Q: What chemical problem does this site pose for a binder?

A: The target is a putative PIN family toxin from a toxin-antitoxin system of the PVC group. Its largely helical site sets a nonpolar patch beside acidic and basic side chains and a stretch of loop backbone. A binder has to cover the patch while leaving the polar groups with partners or water.

Q: The binder is a nanobody, numbered sequentially along its chain, and these are the sequences.

Target: MKQLPRIVIDTNVFLSALRSRQGASSKLLSQVGDKRFVTCISAPLIFEYEATAKREQRPKKPAEKDIDDILDYLCAVGEAVKTSYLWRPMAKDPQDEMLVELAVAGGCGRIITFNKRDLPDVGRIGIKLQTPKEFLMEMEK

Starting nanobody: EVQLVESGGGLVQAGESLRLSCAASGSISGASWVGWYRQPPGKQREGVAAIFNDGVADYAESVKGRFAISKANAKNTVYLQMNSLRPEDTAVYYCKVSISGDGYWGQGTQVTVSS

Structure prediction before any mutation:
């Protein structure tokens, strides 16, 4: 049998899922426990999710308890990966470098993000950049 | 419900070490994850270290290599060993434990690192 796809979810996708229950980001997040793909996480990534979600000031902002519940769920069903420096940093933005480091350390072939233009060209090391919609469409085939 | 009490903070010089303890009023062996956070003066609370449910420990970049998180389930206690302290590590340090979808926080312990 084929090995399950291994993904890293960028913070902008996580935030998008919290903003709208009707989009591909929300659908992706609802499926992280369905055992059709492996979601890789790290302490820096979880801390970034938490800080940005709780700092966001919007009329539809989830309560802190709801954010905590979602993060707890991700930590329960995701695969935690201890991150380390890449020998050759691929991005100057520390947040983008964190995503690449996690994907490399976790053997993740995909980073799910809306910011494909702003991330380094990780295709050279075998990592696809996909939107949540692109990934979900691929999984449905 | 679980209550958490941090201890071990204090005033130290740069380069010194401190060990923080977080005593839980109930079992933490079933936690989804446990962690340490800190709130520097005038800044938002930020994550420092975590242990996930599979035992993996990991850290914020700013403390990696200097801090070590551990958990003693038999004592219902989480620890943070802080080595090579710097003035920028000055903060109130908080313990967090997530159990069954509920996050529990301690009241915090002050760590002040003078140059």
């Amino acid at each position: 049998m084929k090995q399950l796809p291994r993904i890293v979810i960028d913070t902008n996708v996580f935030l998008s899922a919290l903003r709208s229950r009707q989009g591909a980001s929300s659908k992706l997040l609802s499926q992280v426990g369905d055992k059709r793909f492996v979601t890789c996480i790290s302490a820096p990534l979880i801390f970034e999710y938490e800080a940005t979600a709780k700092r966001e000031q919007r009329p539809k902002k989830p309560a802190e308890k709801d954010i905590d519940d979602i993060l707890d769920y991700l930590c329960a069903v995701g695969e935690a990966v201890k991150t380390s420096y890449l020998w050759r940093p691929m991005a100057k933005d520390p947040q983008d470098e964190m995503l690449v480091e996690l994907a490399v350390a976790g053997g993740c072939g995909r980073i799910i993000t809306f910011n494909k233009r702003d991330l380094p060209d990780v295709g050279r090391i075998g990592i696809k950049l996909q939107t949540p919609k692109e990934f979900l469409m691929e999984m449905e085939k | 419900e679980v209550q958490l009490v941090e201890s071990g903070g204090g005033l130290v010089q740069a380069g010194e070490s401190l060990r923080l303890s977080c005593a839980a009023s109930g079992s933490i062996s079933g936690a989804s994850w446990v962690g340490w956070y800190r709130q520097p003066p005038g800044k938002q609370r930020e994550g420092v270290a975590a242990i996930f449910n599979d035992g993996v420990a990991d850290y914020a970049e700013s403390v990696k290599g200097r801090f070590a998180i551990s958990k003693a389930n038999a004592k219902n206690t989480v620890y943070l060993q802080m080595n090579s302290l710097r003035p920028e590590d000055t903060a109130v340090y908080y313990c967090k434990v997530s159990i069954s979808g509920d996050g529990y926080w301690g009241q915090g312990t002050q760590v002040t690192v003078s140059s």

What do the comparisons rest on?

A: All structures and effects come from computational prediction, and none is confirmed by experiment. Each design is compared with the incumbent, the best design so far.

Q: The first mutation is A57K in CDR2, where the alanine only grazes the target's K82. What happens?

A: It scores below the starting design. The lysine also just grazes K82, and the binder's E61 loses its hydrogen bond and packing with the target's Y85. Bringing two positive charges near each other may be the cost.

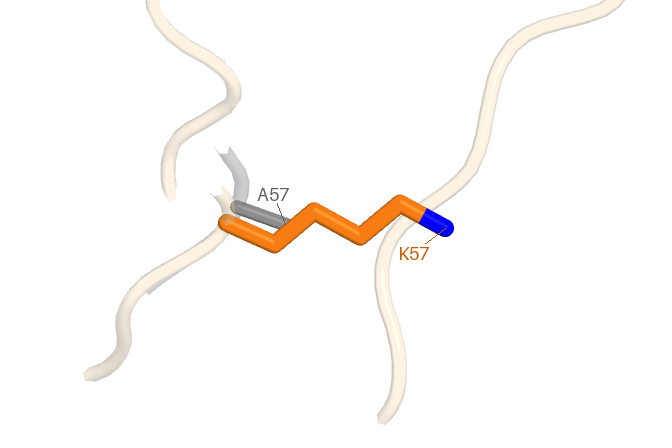
A57K, with the old side chain gray and the new one orange; target residues, blue in these close-ups, are too distant to appear here. Only one of the repeated predictions is pictured each time, with dashes for its possible hydrogen bonds; only those that persist from model to model count as bonds in the text.

Q: In CDR3, I99 has no lasting contact with the target. How does I99R fare?

A: The calculation favors it, and it becomes the incumbent. Arginine makes no lasting contact either, so the contacts do not explain the gain. A positive charge might suit the target's acidic D68, D69 and D72 from a distance.

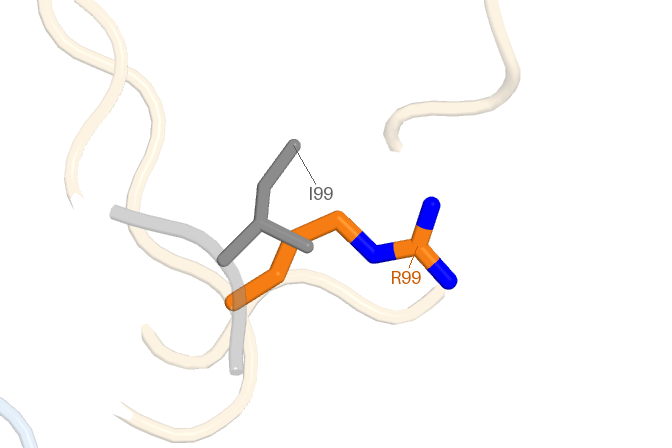
I99R, with no target residue near enough to draw.

Q: Next come D54N in CDR2 and S100G in CDR3. The aspartate brushes the target's A80, and the serine has no steady partner.

A: The pair is predicted to be beneficial, and both are carried forward. The binder's N54 hydrogen bonds to the backbone of A80, while G100 remains out of contact. An amide can donate to a backbone carbonyl as a carboxylate cannot, which may help, but the two mutations are not tested separately.

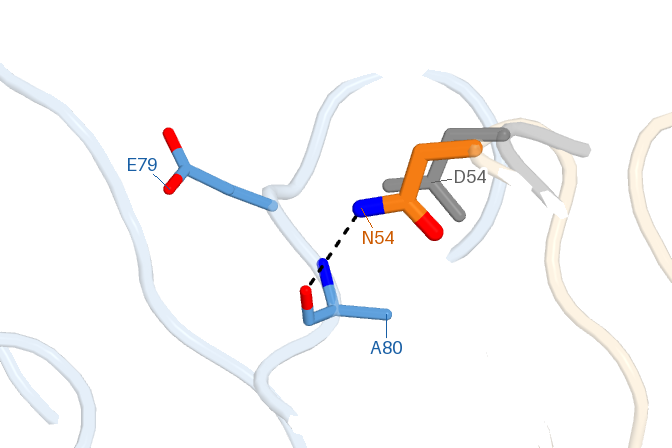
D54N beside the target's E79 and A80.

Q: The binder's A50, in CDR2, lightly touches the target's A43 and F47. What about A50V?

A: It is disfavored by the calculation. Valine packs against both residues, but the binder's S32 loses contact with the target's A76. The added bulk may shift how the nanobody sits.

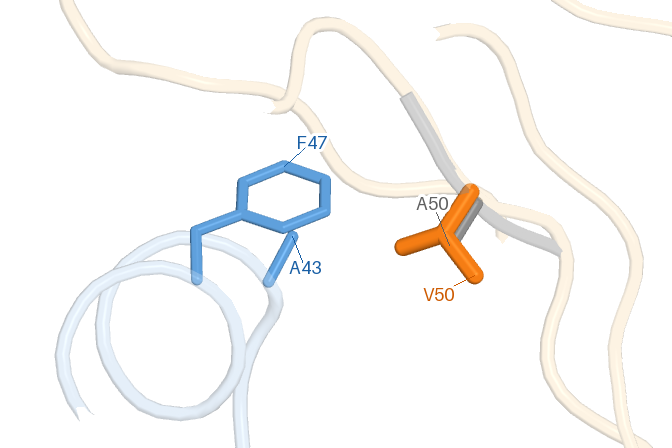
A50V with the target's A43 and F47.

Q: What of S98L with G103L, both in CDR3? S98 packs against the target's D72 and hydrogen bonds to it, and G103 skims that same aspartate.

A: Together they are predicted to be deleterious. L98 still lies against D72 but has no hydrogen bond, and L103 meets the target's D68. Large nonpolar groups plausibly shield these carboxylates from water without compensation, though either leucine could be responsible.

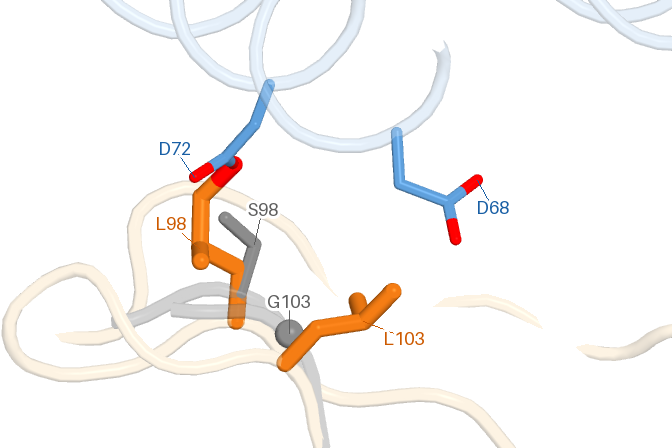
S98L and G103L with the target's D68 and D72.

Q: And S98N alone, replacing the serine that bonds to D72?

A: It is predicted to be neutral, so the incumbent stays. Asparagine makes only faint contact with D72, while the binder's S32 gains packing with the target's C75. The serine's hydrogen bond thus seems dispensable when another modest polar residue takes its place.

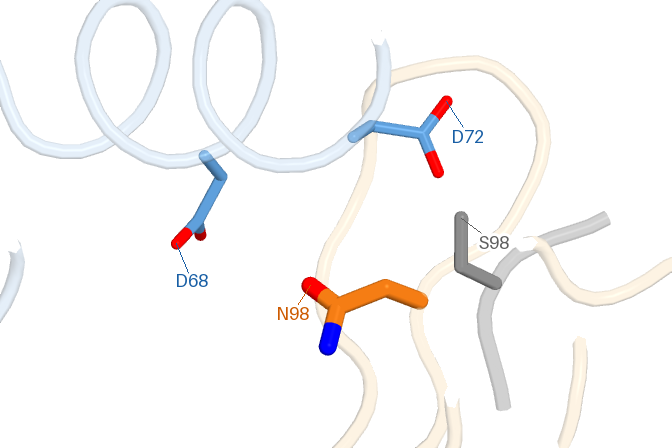
S98N near the target's D68 and D72.

Q: W33 in CDR1 rests against the target's I46 and C75 and hydrogen bonds to D72. What does W33D do?

A: It is predicted to be damaging. Those contacts disappear, and the new aspartate sits near the like charge of D72. The binder's F52 also loses the target's S42, although the binder's Q44 gains a bond to the backbone of the target's A51. Lost nonpolar cover and charge repulsion probably both contribute.

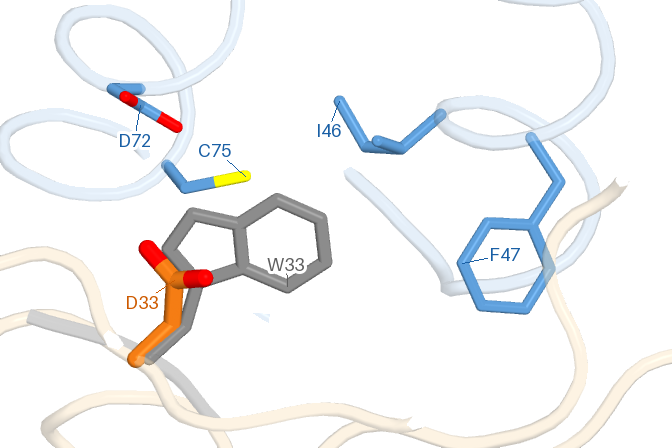
W33D with the target's I46, F47, D72 and C75.

Q: F52 in CDR2 nestles among the target's I41, S42, A43, C75 and A80. How does F52Y compare?

A: It scores far below the incumbent. Tyrosine keeps that packing except with S42, and even adds a hydrogen bond to the backbone of A43. A likely reading is that this snug, mostly nonpolar pocket accommodates a hydroxyl poorly, even with a partner available.

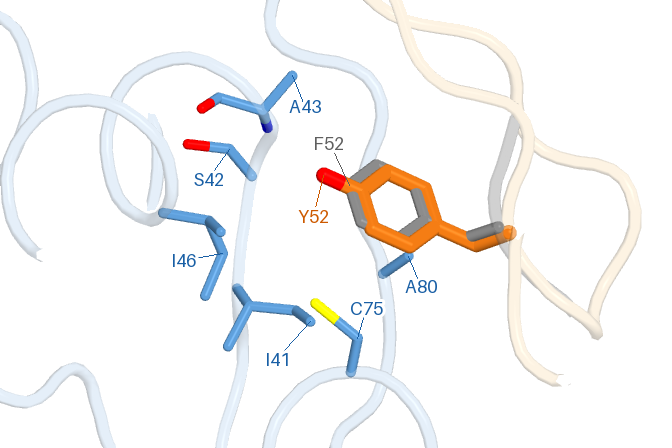
F52Y among the target's I41, S42, A43, I46, C75 and A80.

Q: Now S32Y in CDR1 comes with Y59D in CDR2. S32 contacts the target's A76, and Y59 just reaches the target's A43 and P44.

A: The combination is predicted to be tolerated, with no gain, and is not kept. Y32 touches D72 as well as A76, and D59 remains marginal. The binder's D58 trades its contacts with A43 for packing against the target's K82, which also bonds to the backbone of the binder's A57. The binder's A50 settles against F47. These shifts may roughly cancel.

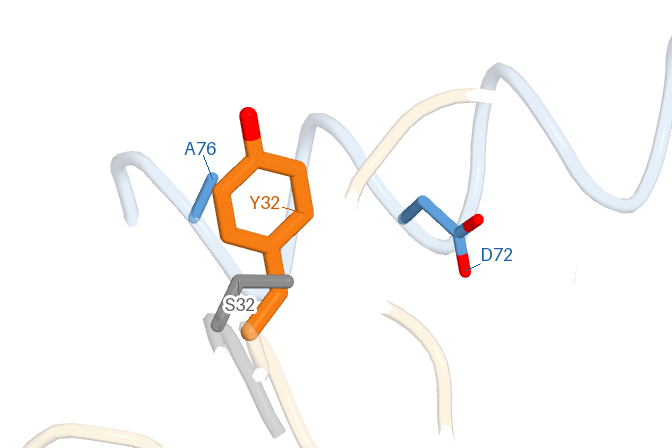
S32Y with the target's D72 and A76.

Q: D58 in CDR2 lies against the target's A43 and hydrogen bonds to its backbone. What follows from D58Q?

A: The calculation strongly disfavors it. Glutamine keeps those contacts, reaches the target's S42 and bonds to the backbone of V81. The binder's K64 gains contact with the target's Y85, but the binder's V56 loses A80. The longer side chain may crowd its neighbors, or the negative charge may matter near the target's K82.

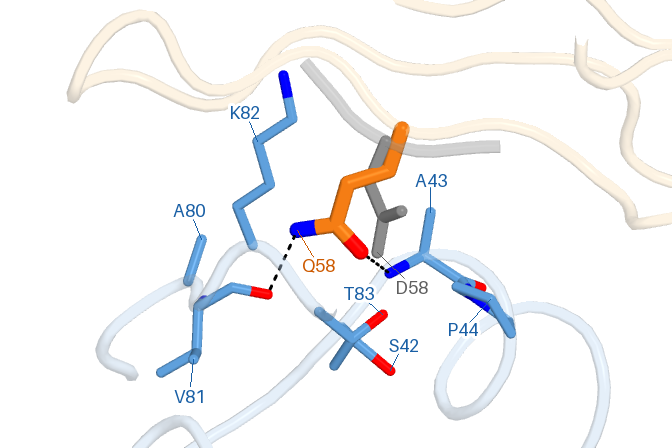
D58Q with the target's S42, A43, P44 and A80 through T83.

Q: What about S32E, where the serine touches the target's A76?

A: It scores level with the incumbent and is not adopted. Glutamate touches A76 too, and its charge can presumably stay in water.

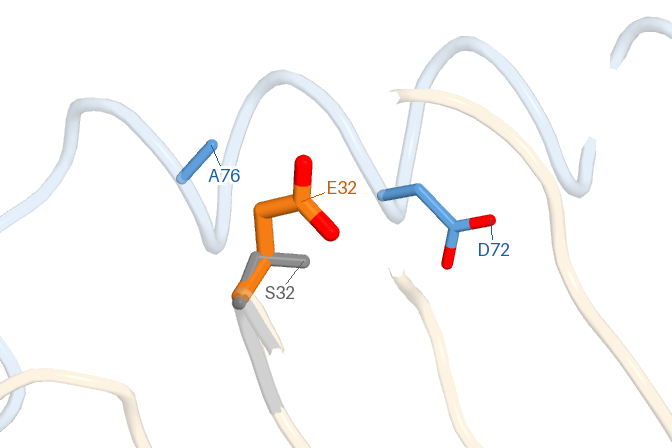
S32E near the target's D72 and A76.

Q: And Y59N, replacing the tyrosine that brushes the target's A43 and P44?

A: This is predicted to be neutral, leaving the incumbent in place. Asparagine brushes the same residues. The binder's D58 again leaves A43, now forming a salt bridge with the target's K82, which also bonds to the binder's A57 backbone. It looks like an even exchange.

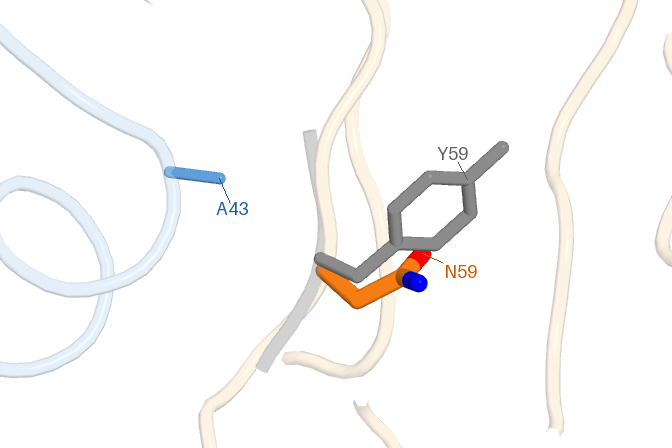
Y59N beside the target's A43.

Q: F52Y now comes with S98D. The phenylalanine occupies the pocket around the target's I41, A43 and C75, and the serine bonds to D72.

A: This design is predicted to be highly damaging, and no reliable binding pose emerges, so its contacts cannot be read. F52Y alone already costs a great deal. Aspartate beside D72 could add repulsion, but its share is unknown.

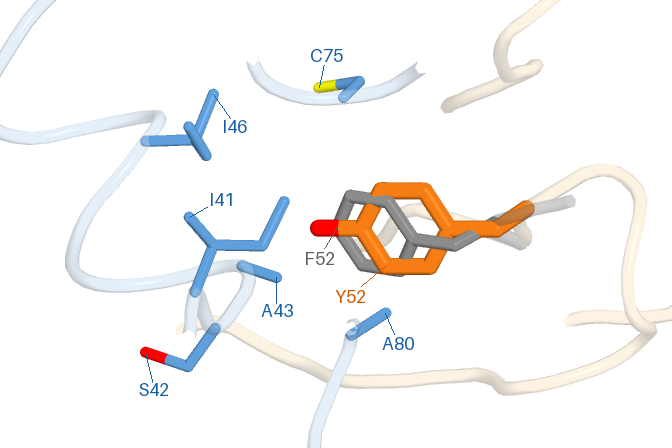
F52Y with the target's I41, S42, A43, I46, C75 and A80.

Q: How does Y59Q do, given the tyrosine's light contact with the target's A43 and P44?

A: It is predicted to be tolerated without improving on the incumbent. Glutamine skims those residues and K82. The binder's D58 moves from A43 to the target's K82 and T83 backbone, and the A57 backbone bond to K82 appears again. Position 59 seems to affect its neighbors' arrangement more than the predicted strength of binding.

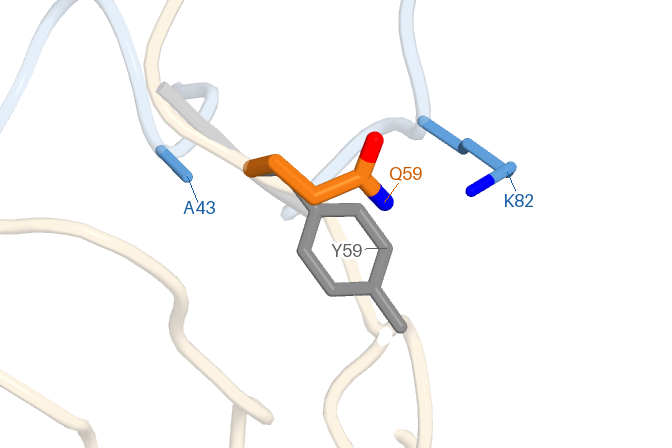
Y59Q with the target's A43 and K82.

Q: G103 in CDR3 makes only glancing contact with the target's D72. What does G103A bring?

A: It is predicted to be advantageous and joins the incumbent. Alanine packs against the target's D68, while the binder's S32 gains a bond to the D72 backbone and packing with D72 and C75. A methyl group may fill a small gap or steady the loop. Leucine also reaches D68 in the disfavored double mutant, so that contact alone is no guarantee.

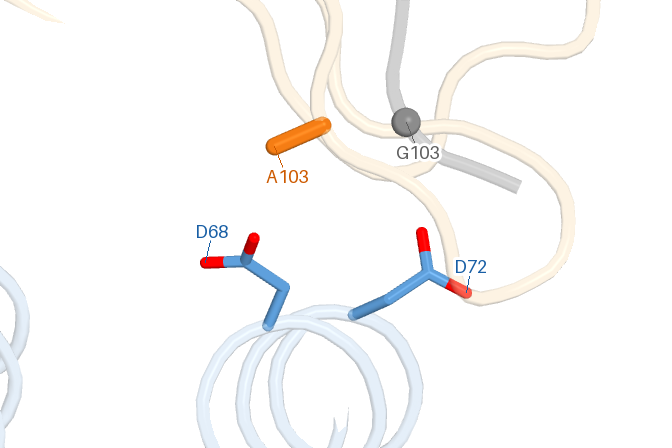
G103A with the target's D68 and D72.

Q: Next is S32Q with V56R. S32 now hydrogen bonds to the target's D72 and lies against D72, C75 and A76, while V56 in CDR2 covers the target's A80, V81 and K82.

A: The pair scores far below the incumbent. Q32 only grazes D72 and A76, and R56 exchanges valine's packing for a bond to the A80 backbone. In the binder, F52 loses I46, D58 loses its bond to T83 and the R99 backbone loses its bond to D72, though W33 gains one to D72. Arginine near K82 is a plausible culprit, as is losing the serine's close fit, and the two cannot be separated.

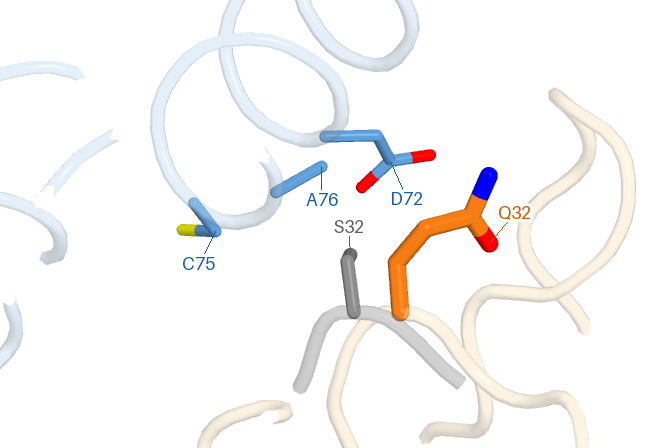
S32Q with the target's D72, C75 and A76.

Q: What about V56I alone, at the valine covering the target's A80, V81 and K82?

A: It is predicted to be neutral, and valine stays. Isoleucine covers the same residues, so its extra carbon apparently adds little.

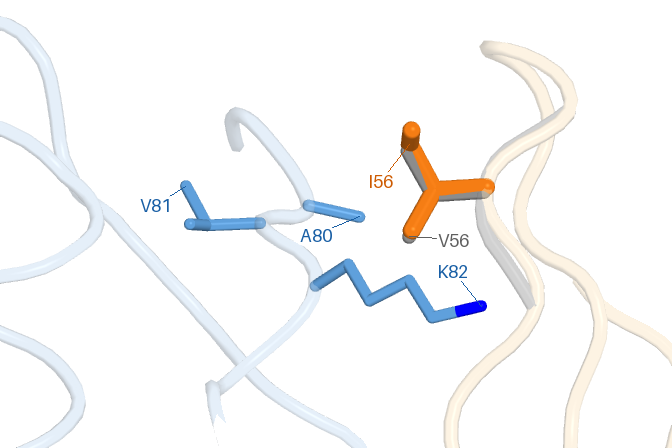
V56I with the target's A80, V81 and K82.

Q: Which design is best overall?

A: The one carrying D54N, I99R, S100G and G103A. It scores far above the start, with a confidently predicted interface.

Final nanobody: EVQLVESGGGLVQAGESLRLSCAASGSISGASWVGWYRQPPGKQREGVAAIFNNGVADYAESVKGRFAISKANAKNTVYLQMNSLRPEDTAVYYCKVSRGGDAYWGQGTQVTVSS

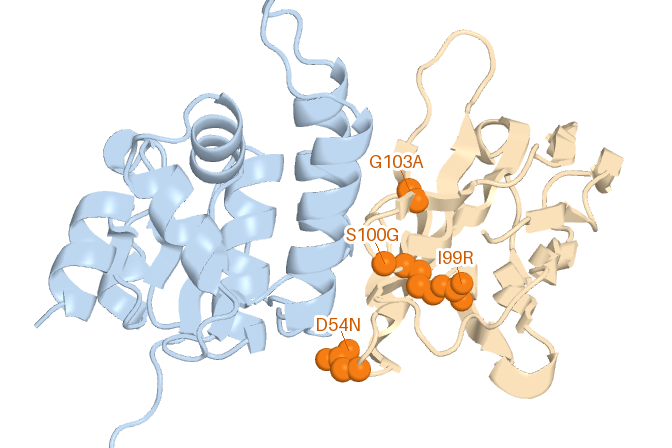
The final complex, with the target pale blue, the binder pale orange and the side chains that differ from the start as orange spheres.

Q: So what does this target want from a binder?

A: The predictions favor an aromatic core, with the binder's W33 over the target's I46, F47 and C75, and F52 in the pocket between I41, A43, C75 and A80. Beside them, the binder does well with valine or isoleucine at 56, aspartate at 58 and a small alanine at 50. The binder's Y37 and K96 pair with the target's E50, and its D102 with the target's K65, although these positions go untested.

Along the target's acidic stretch from D68 to D72, the favored binder has serine or asparagine at 98, arginine at 99 and alanine at 103. Asparagine at 54, facing the target's A80 backbone, is favored together with glycine at 100. Binder position 59 is permissive, and 32 accepts substitutions, at least before G103A tightens its fit.

The predictions argue against a hydroxyl on the ring at 52, an acid at 33, glutamine at 58, more bulk at 50 and lysine at 57. They also disfavor the leucine pair at 98 and 103, and Q32 combined with R56. Extra contacts are a poor guide here, since the most costly single mutations both add a hydrogen bond.